Scientist: The target, a transporter from Hymenobacter, offers a helical surface where oily side chains lie among polar and charged ones. How can a small binder cover it, when any polar group stripped of water needs a new partner?

The target sequence is MWFWTYRSQLQAATARSEAAGYQLQTQRLELSSLYEQALADTRKFSASLGYYEQTGVPQSGAIISQSQRLFRAGEISYLVLIQSLNQAFAIQNTYLTTIRDYRQALIELNYLRGE

The starting minibinder is DLEELERVSRRIQALLNHFARLDRDDDDDDDDDDDDERIAEEIFALANALQRYIDDLLNGDDPDSPIDIIRRPLRSAADAIDREDGRRRRARRQ

Co-folded model of the target and the binder:
């Protein structure tokens, strides 16, 4: 065996070790990017939930109550009633969707934290 | 859980659209007032049940499953609309 054969084997092992290190660093950068994404999503959905809790959900309840009162009084038609209830249900559906999306963002955030 | 709530909300919107379609296709005038009022009351009961569930969520309560709270109102509204749809189809064939 020549000594440059031994040196080549050592250089190949060093290159494999360095390649493994770069793969690990790349993986950590990808996890860091996913973490920042989950954090941004969490902040976005938290702000949306604040709006629905303070304004949207009470508004949907008011639409339902007002529509019922006006319909019983004969002041709105069936068409107007249905349009108003569709508006109220759209608000409710978006709130429920936002809760789901917020919880999914929290689960992702906690997973990336190791929790 | 929340997935069932989304399915329930979509089914409610489908019921409202079905009822609106009956109202648009209906060239009846006065004869259907009692049935339309009854269907509207079932939809109001369903809407109020869902709103109450959402209000409980806002207060940090852990209410029963959405299906358990609104299953009866949802079934009642669906049955009322289906009965009206069937009645109107038979009337058109005469």
């Amino acid at each position: 065996m020549w000594f440059w054969t031994y040196r080549s084997q050592l250089q190949a092992a060093t290159a494999r070790s360095e390649a493994a290190g770069y793969q690990l660093q790349t993986q950590r950068l990808e996890l860091s990017s996913l973490y920042e994404q989950a954090l941004a999503d969490t902040r976005k959905f938290s702000a949306s939930l604040g709006y629905y809790e303070q304004t949207g959900v009470p508004q949907s309840g008011a639409i339902i109550s007002q529509s019922q009162r006006l319909f019983r009084a004969g002041e709105i038609s069936y068409l107007v009633l249905i349009q108003s209830l569709n508006q109220a249900f759209a608000i409710q559906n978006t709130y429920l969707t936002t809760i789901r999306d917020y919880r999914q963002a929290l689960i992702e955030l906690n997973y990336l934290r190791g929790e | 859980d929340l997935e069932e709530l989304e399915r329930v909300s979509r089914r409610i919107q489908a019921l409202l659209n079905h009822f609106a379609r009956l109202d648009r296709d209906d060239d009846d005038d006065d004869d259907d007032d009692d049935d339309d009022e009854r269907i509207a009351e079932e939809i109001f009961a369903l809407a109020n049940a869902l709103q109450r569930y959402i209000d409980d969520l806002l207060n940090g309560d852990d209410p029963d499953s959405p299906i358990d709270i609104i299953r009866r109102p949802l079934r009642s509204a669906a049955d009322a609309i289906d009965r009206e749809d069937g009645r109107r189809r038979r009337a058109r064939r005469q």

Colleague: All the structures are computed, so every effect on binding is a prediction, not a measurement. Each variant alters the binder's running best, and its substitutions carry forward only if it ranks higher.

Scientist: What comes of glutamate in place of Gln51, in helix 2?

Colleague: It ranks lower than the start. Neither design has a reliable placement on the target, so contacts cannot explain why.

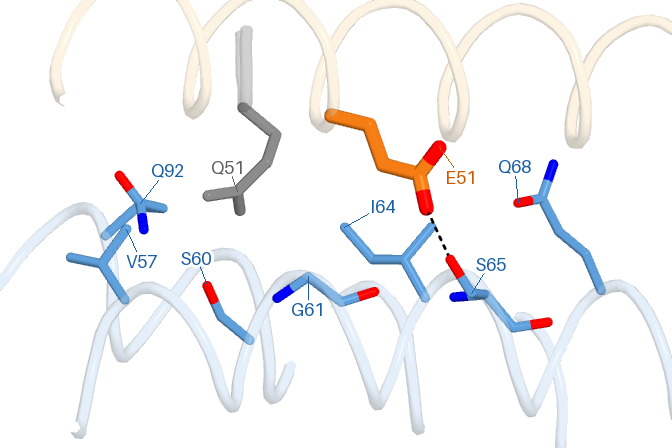
Glutamate (orange) in place of binder Gln51 (gray), with target residues including Ser60 and Gln92 in blue. Throughout, dashed lines are the polar contacts of just the one model drawn; the text counts only contacts that most of the models share.

Scientist: And leucine in place of Glu6, with methionine in place of Phe44?

Colleague: Predicted binding is about unchanged, so the start remains the running best. The model does find a placement: Leu6, in helix 1, meets target Leu96 and Arg100, while Met44, in helix 2, meets target Gln68, Phe71 and Leu81.

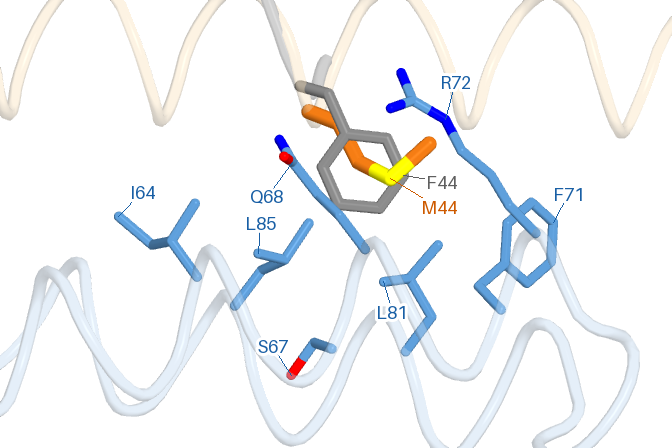
Methionine in place of binder Phe44, near target Gln68, Phe71 and Leu81.

Scientist: What about threonine in place of Ser9 and glutamate in place of Ile43?

Colleague: Computed binding goes down. These changes to helices 1 and 2 leave the placement uncertain, with no contacts to interpret.

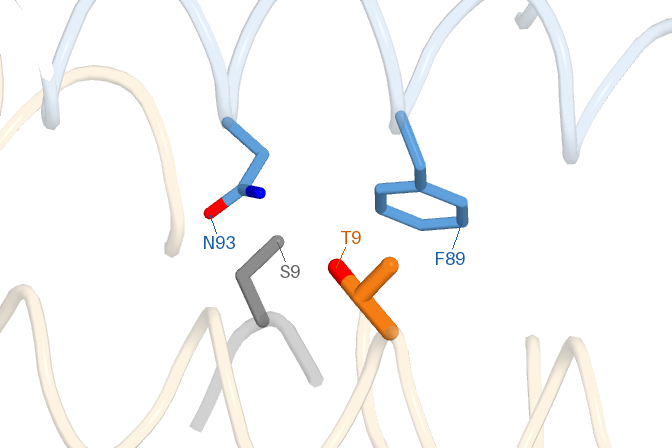
Threonine in place of binder Ser9, near target Phe89 and Asn93.

Scientist: How about asparagine in place of Asp36 and valine in place of Leu58?

Colleague: The modelled interaction gets far stronger, making this the running best. At opposite ends of helix 2, Asn36 touches target Tyr78 and forms a backbone hydrogen bond with it, while Val58 rests against target Glu53, Val57 and Tyr95. The binder now has a defined position, though neither substitution can take sole credit.

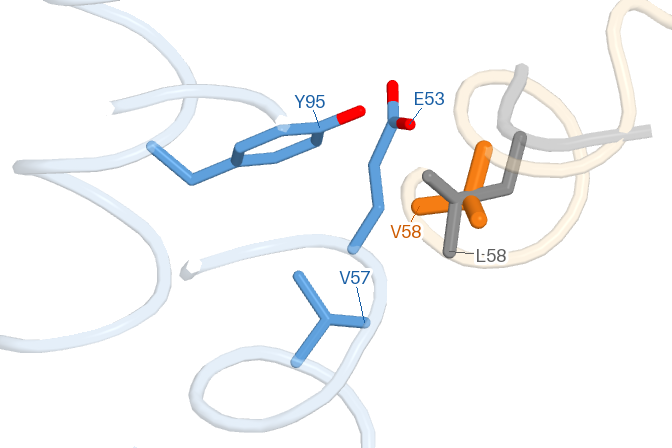
Valine in place of binder Leu58, near target Glu53, Val57 and Tyr95.

Scientist: And glutamine in place of Glu41, with tryptophan in place of Ala47?

Colleague: Predicted binding is weaker. Position 41 loses its salt bridge to target Arg72. Tryptophan keeps alanine's contacts with target Ile64 and Phe89 and adds Ser60, Ala88 and Gln92. Either the lost charge pair or crowding could be responsible.

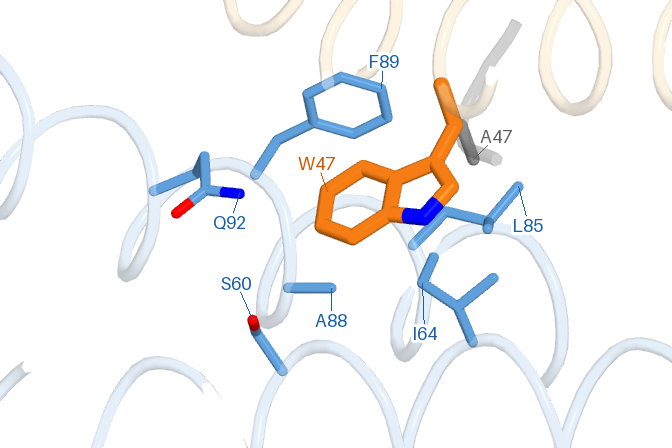
Tryptophan in place of binder Ala47, near target Ile64, Phe89 and Gln92.

Scientist: What does leucine in place of Ala40 do?

Colleague: That variant ranks lower. Leucine reaches beyond target Phe71 to Tyr78 and Leu81, but binder Phe44, one turn away, loses target Ser67 and Phe71. The added bulk may displace a useful neighbour.

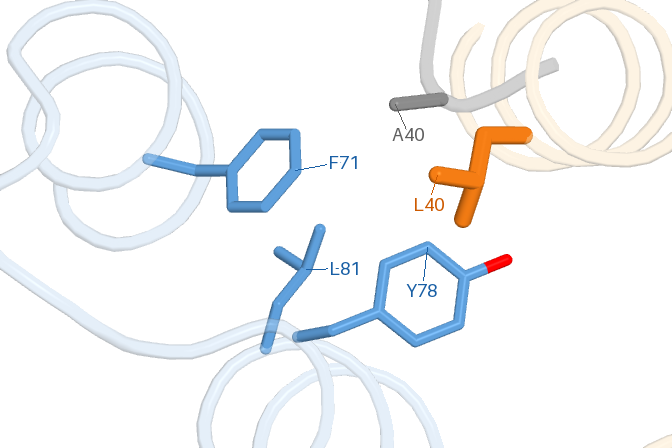
Leucine in place of binder Ala40, near target Phe71, Tyr78 and Leu81.

Scientist: What about alanine in place of Asn48, asparagine in place of Leu50, glutamate in place of Gln51 and leucine in place of Ala78?

Colleague: Computed binding goes down, and the binder shifts. Position 48 loses its hydrogen bond to target Gln68, position 51 loses those to target Val57, Ser60 and Gln92, and position 50 loosens from target Phe89. Leu78, in helix 3, reaches target Arg43, apparently without making up the loss.

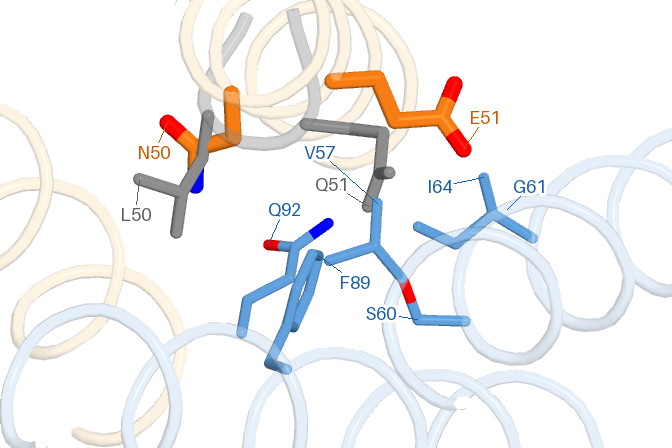
Glutamate and asparagine in place of binder Gln51 and Leu50, near target Ser60, Phe89 and Gln92.

Scientist: And methionine in place of Asp23, in helix 1?

Colleague: Predicted binding is stronger, so it stays. Aspartate only grazes target Tyr78, whereas methionine lies against both Tyr78 and Leu79. A flexible nonpolar chain probably suits that oily patch better than a charge.

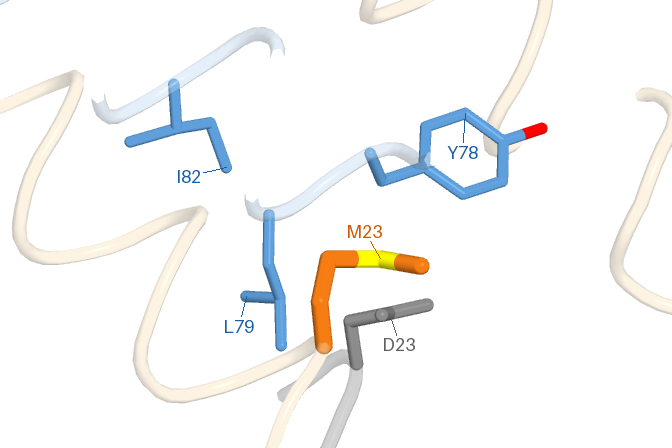
Methionine in place of binder Asp23, near target Tyr78, Leu79 and Ile82.

Scientist: What happens with isoleucine in place of Glu6?

Colleague: The modelled interaction gets far weaker. Glu6 forms a salt bridge with target Arg100, and with isoleucine the binder has no dependable placement. That pairing may help position helix 1 in this design.

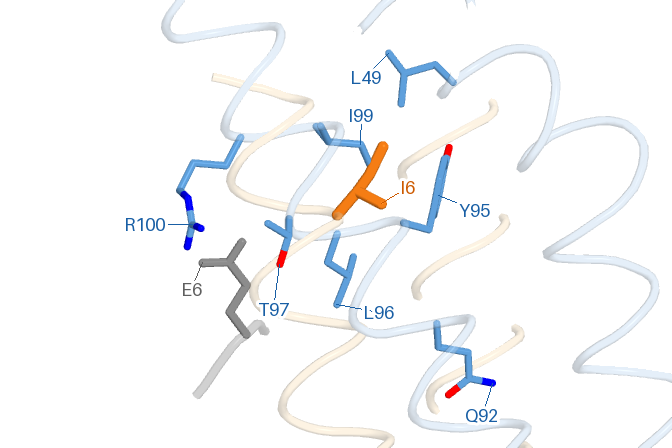
Isoleucine in place of binder Glu6, laid onto the earlier pose near target Leu96 and Arg100.

Scientist: And arginine in place of Gln51?

Colleague: Computed binding goes down sharply. Glutamine hydrogen-bonds to target Ser60 and Gln92 and the backbone of Val57 and Gly61. Arginine trades these for a bond to target Ser65, and binder Asn48 loses its bond to target Gln68. An amide both donates and accepts hydrogen bonds, a role the longer, donor-only arginine probably cannot fill.

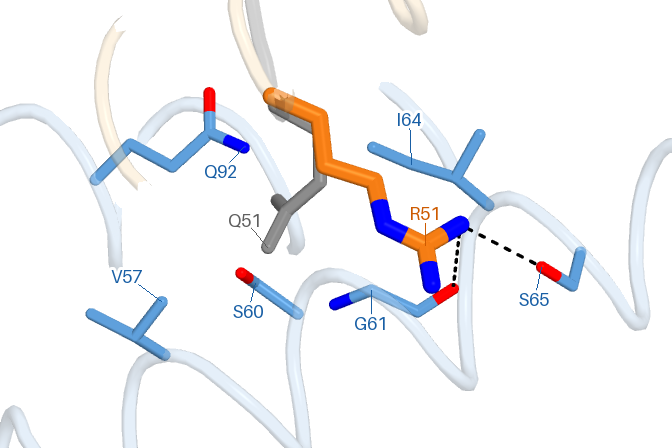
Arginine in place of binder Gln51, near target Gly61, Ser65 and Gln92.

Scientist: How does methionine in place of Leu16 fare?

Colleague: It ranks higher and is kept. This helix 1 position retains target Ile82, Asn86 and Phe89 but loses Leu85. Among other shifts, binder Met23 gains target Ile82, and binder Ile43 and Leu46 gain target Phe89. Methionine's flexibility may let its neighbours settle.

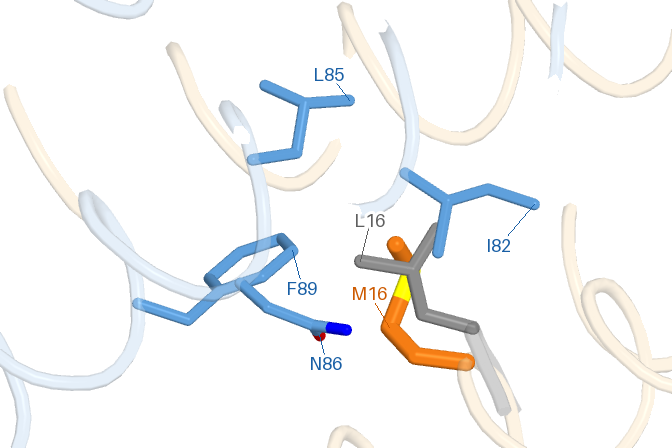
Methionine in place of binder Leu16, near target Ile82, Asn86 and Phe89.

Scientist: What about valine in place of Met16, glutamine in place of Glu37, aspartate in place of Glu41 and valine in place of Ile43?

Colleague: Predicted binding is much weaker. Position 16 loses target Ile82 and Asn86, and position 43 loses target Phe89. Gln37 still meets target Phe71, and Asp41 keeps the salt bridge to target Arg72. Shortened nonpolar chains are a plausible cause, though none is isolated here.

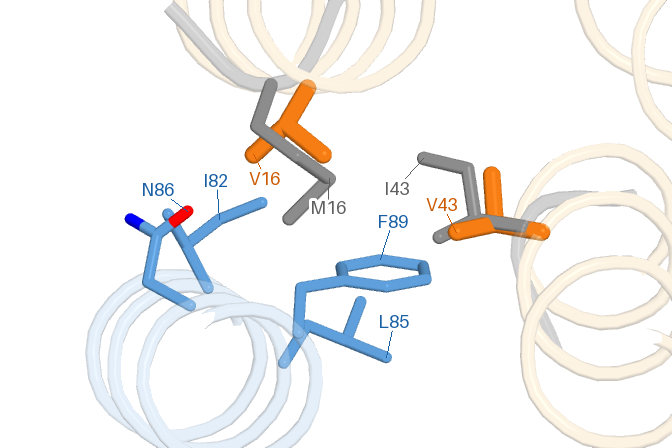
Valines in place of binder Met16 and Ile43, near target Ile82, Leu85 and Phe89.

Scientist: And phenylalanine in place of Val58?

Colleague: The modelled interaction gets weaker. Of valine's target partners, Glu53, Val57 and Tyr95, only Glu53 remains, suggesting the ring is too large to sit there.

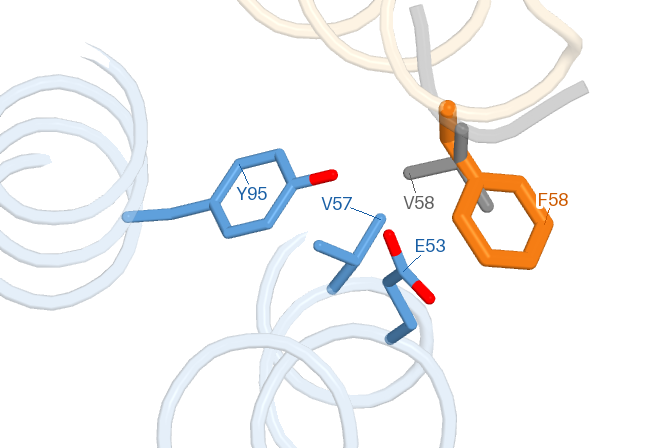
Phenylalanine in place of binder Val58, near target Glu53, Val57 and Tyr95.

Scientist: What follows from arginine in place of both Glu37 and Gln51?

Colleague: The variant ranks far lower. Position 37 loosens from target Phe71, and position 51 again loses its hydrogen-bond network. Given its earlier effect alone, Arg51 could account for much of this.

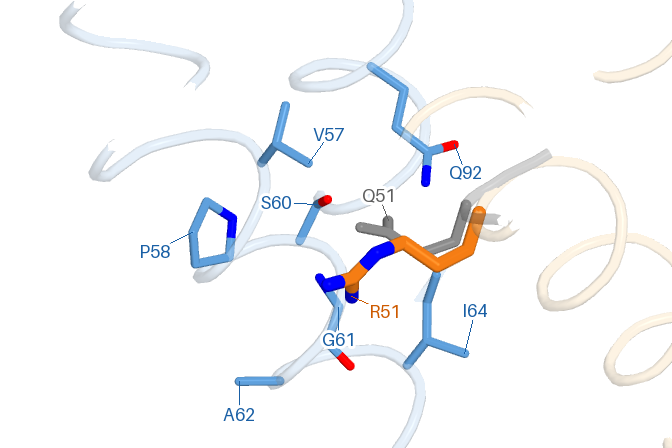
Arginine in place of binder Gln51, near target Ser60, Gly61 and Gln92.

Scientist: And alanine in place of Met16?

Colleague: Computed binding goes down. Alanine keeps target Phe89 but loses Ile82 and Asn86, and binder Ala20 and Met23 also lose target Ile82. As with valine, reach seems to matter.

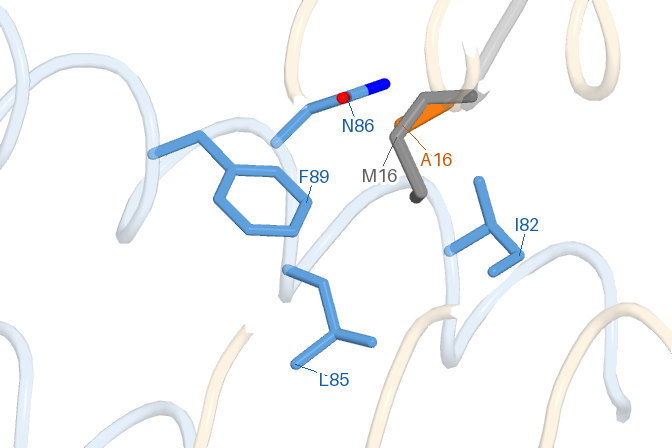
Alanine in place of binder Met16, near target Ile82, Asn86 and Phe89.

Scientist: What about isoleucine in place of Glu6, leucine in place of both Gln13 and Phe19, and glutamate in place of Asp33?

Colleague: Computed binding goes up, and all four carry forward. Ile6 swaps the salt bridge for packing against target Leu96, Thr97 and Arg100. Leu13 meets target Phe89, Ala90 and Asn93, where glutamine has no lasting contact. Leu19 keeps target Ile82, and Glu33 has no steady partner. Since Ile6 alone ranks far lower in an earlier design, its surroundings evidently matter; perhaps Leu13 steadies helix 1.

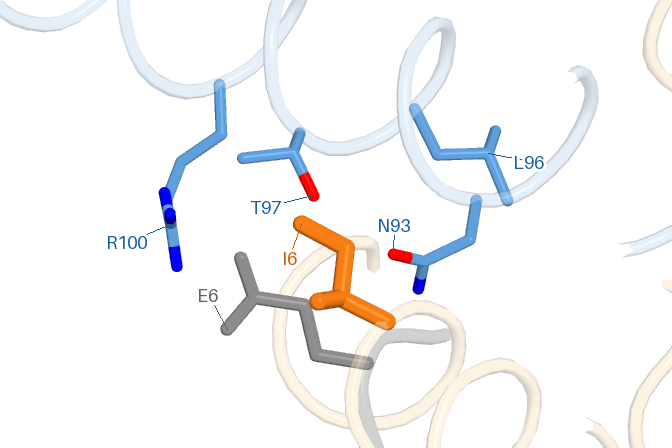
Isoleucine in place of binder Glu6, near target Leu96, Thr97 and Arg100.

Scientist: And threonine in place of Glu3, with aspartate in place of Ala47?

Colleague: Predicted binding is weaker, and the binder sits differently. Position 3 loses its salt bridge to target Arg100. Position 47 leaves target Ile64 and Phe89 to hydrogen-bond with Asn93, perhaps because burying a charge is costly. Either substitution could be responsible.

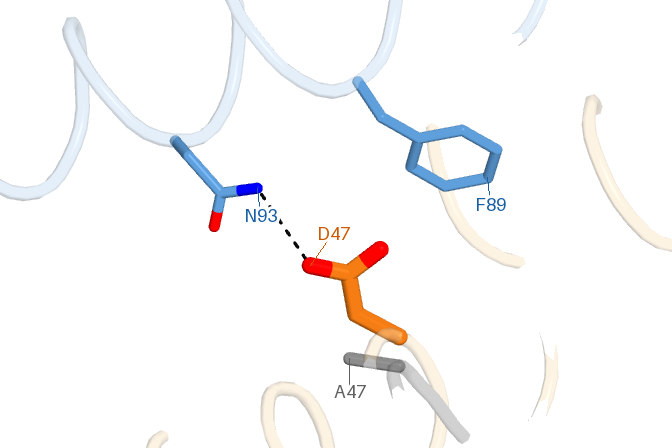
Aspartate in place of binder Ala47, near target Phe89 and Asn93, with the old binder laid onto the new pose.

Scientist: How about leucine in place of Ile12 and glycine in place of Phe44?

Colleague: The modelled interaction gets much weaker. Position 12 keeps target Phe89, but where Phe44 covers target Gln68, Phe71, Leu81 and Leu85, glycine only brushes Gln68. Glycine also tends to destabilize helices, making it the likelier cause.

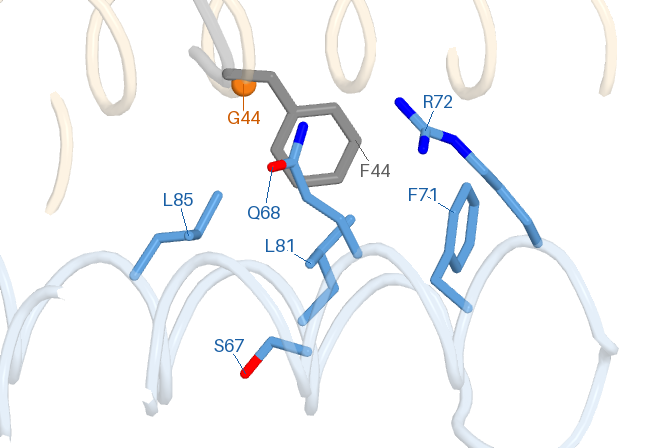
Glycine in place of binder Phe44, near target Gln68, Phe71, Leu81 and Leu85.

Scientist: Which design is best overall?

Colleague: The one carrying Ile6, Leu13, Met16, Leu19, Met23, Glu33, Asn36 and Val58. It ranks far higher than the start, with a confidently predicted interface.

Its sequence is DLEELIRVSRRILALMNHLARLMRDDDDDDDDEDDNERIAEEIFALANALQRYIDDLVNGDDPDSPIDIIRRPLRSAADAIDREDGRRRRARRQ

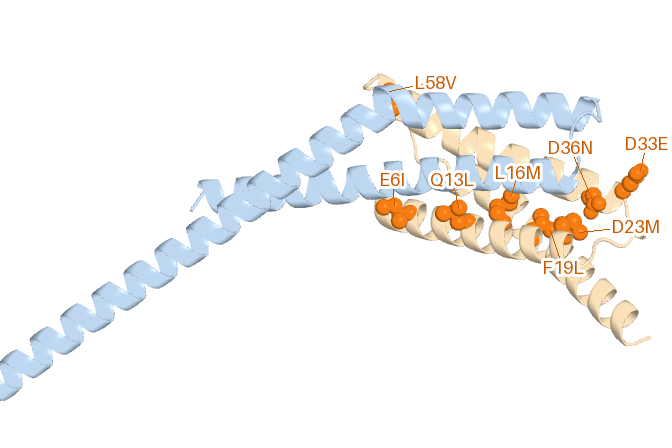
The final complex, with the target pale blue, the binder pale orange and side chains that differ from the start as orange spheres.

Scientist: So what does this target want from a binder?

Colleague: The predictions favor two helices bearing nonpolar side chains of the right size. On helix 1, long, flexible Met16 and Met23 cover the target from Tyr78 to Phe89, with Leu13 and Ile6 extending towards target Leu96. On helix 2, they favor a large nonpolar residue at 44, compact valine at 58, and alanine at 40 and probably 47.

Polar partners complete the modelled fit: binder Gln51 with target Ser60 and Gln92, binder Asn48 with target Gln68, and binder Glu3 and Glu41 with target Arg100 and Arg72. The predictions argue against charge at binder positions 23 and 51, bulk at 40 or 58, and shortening 16 or, probably, 44. They also suggest caution in removing a salt bridge unless other contacts hold that helix in place.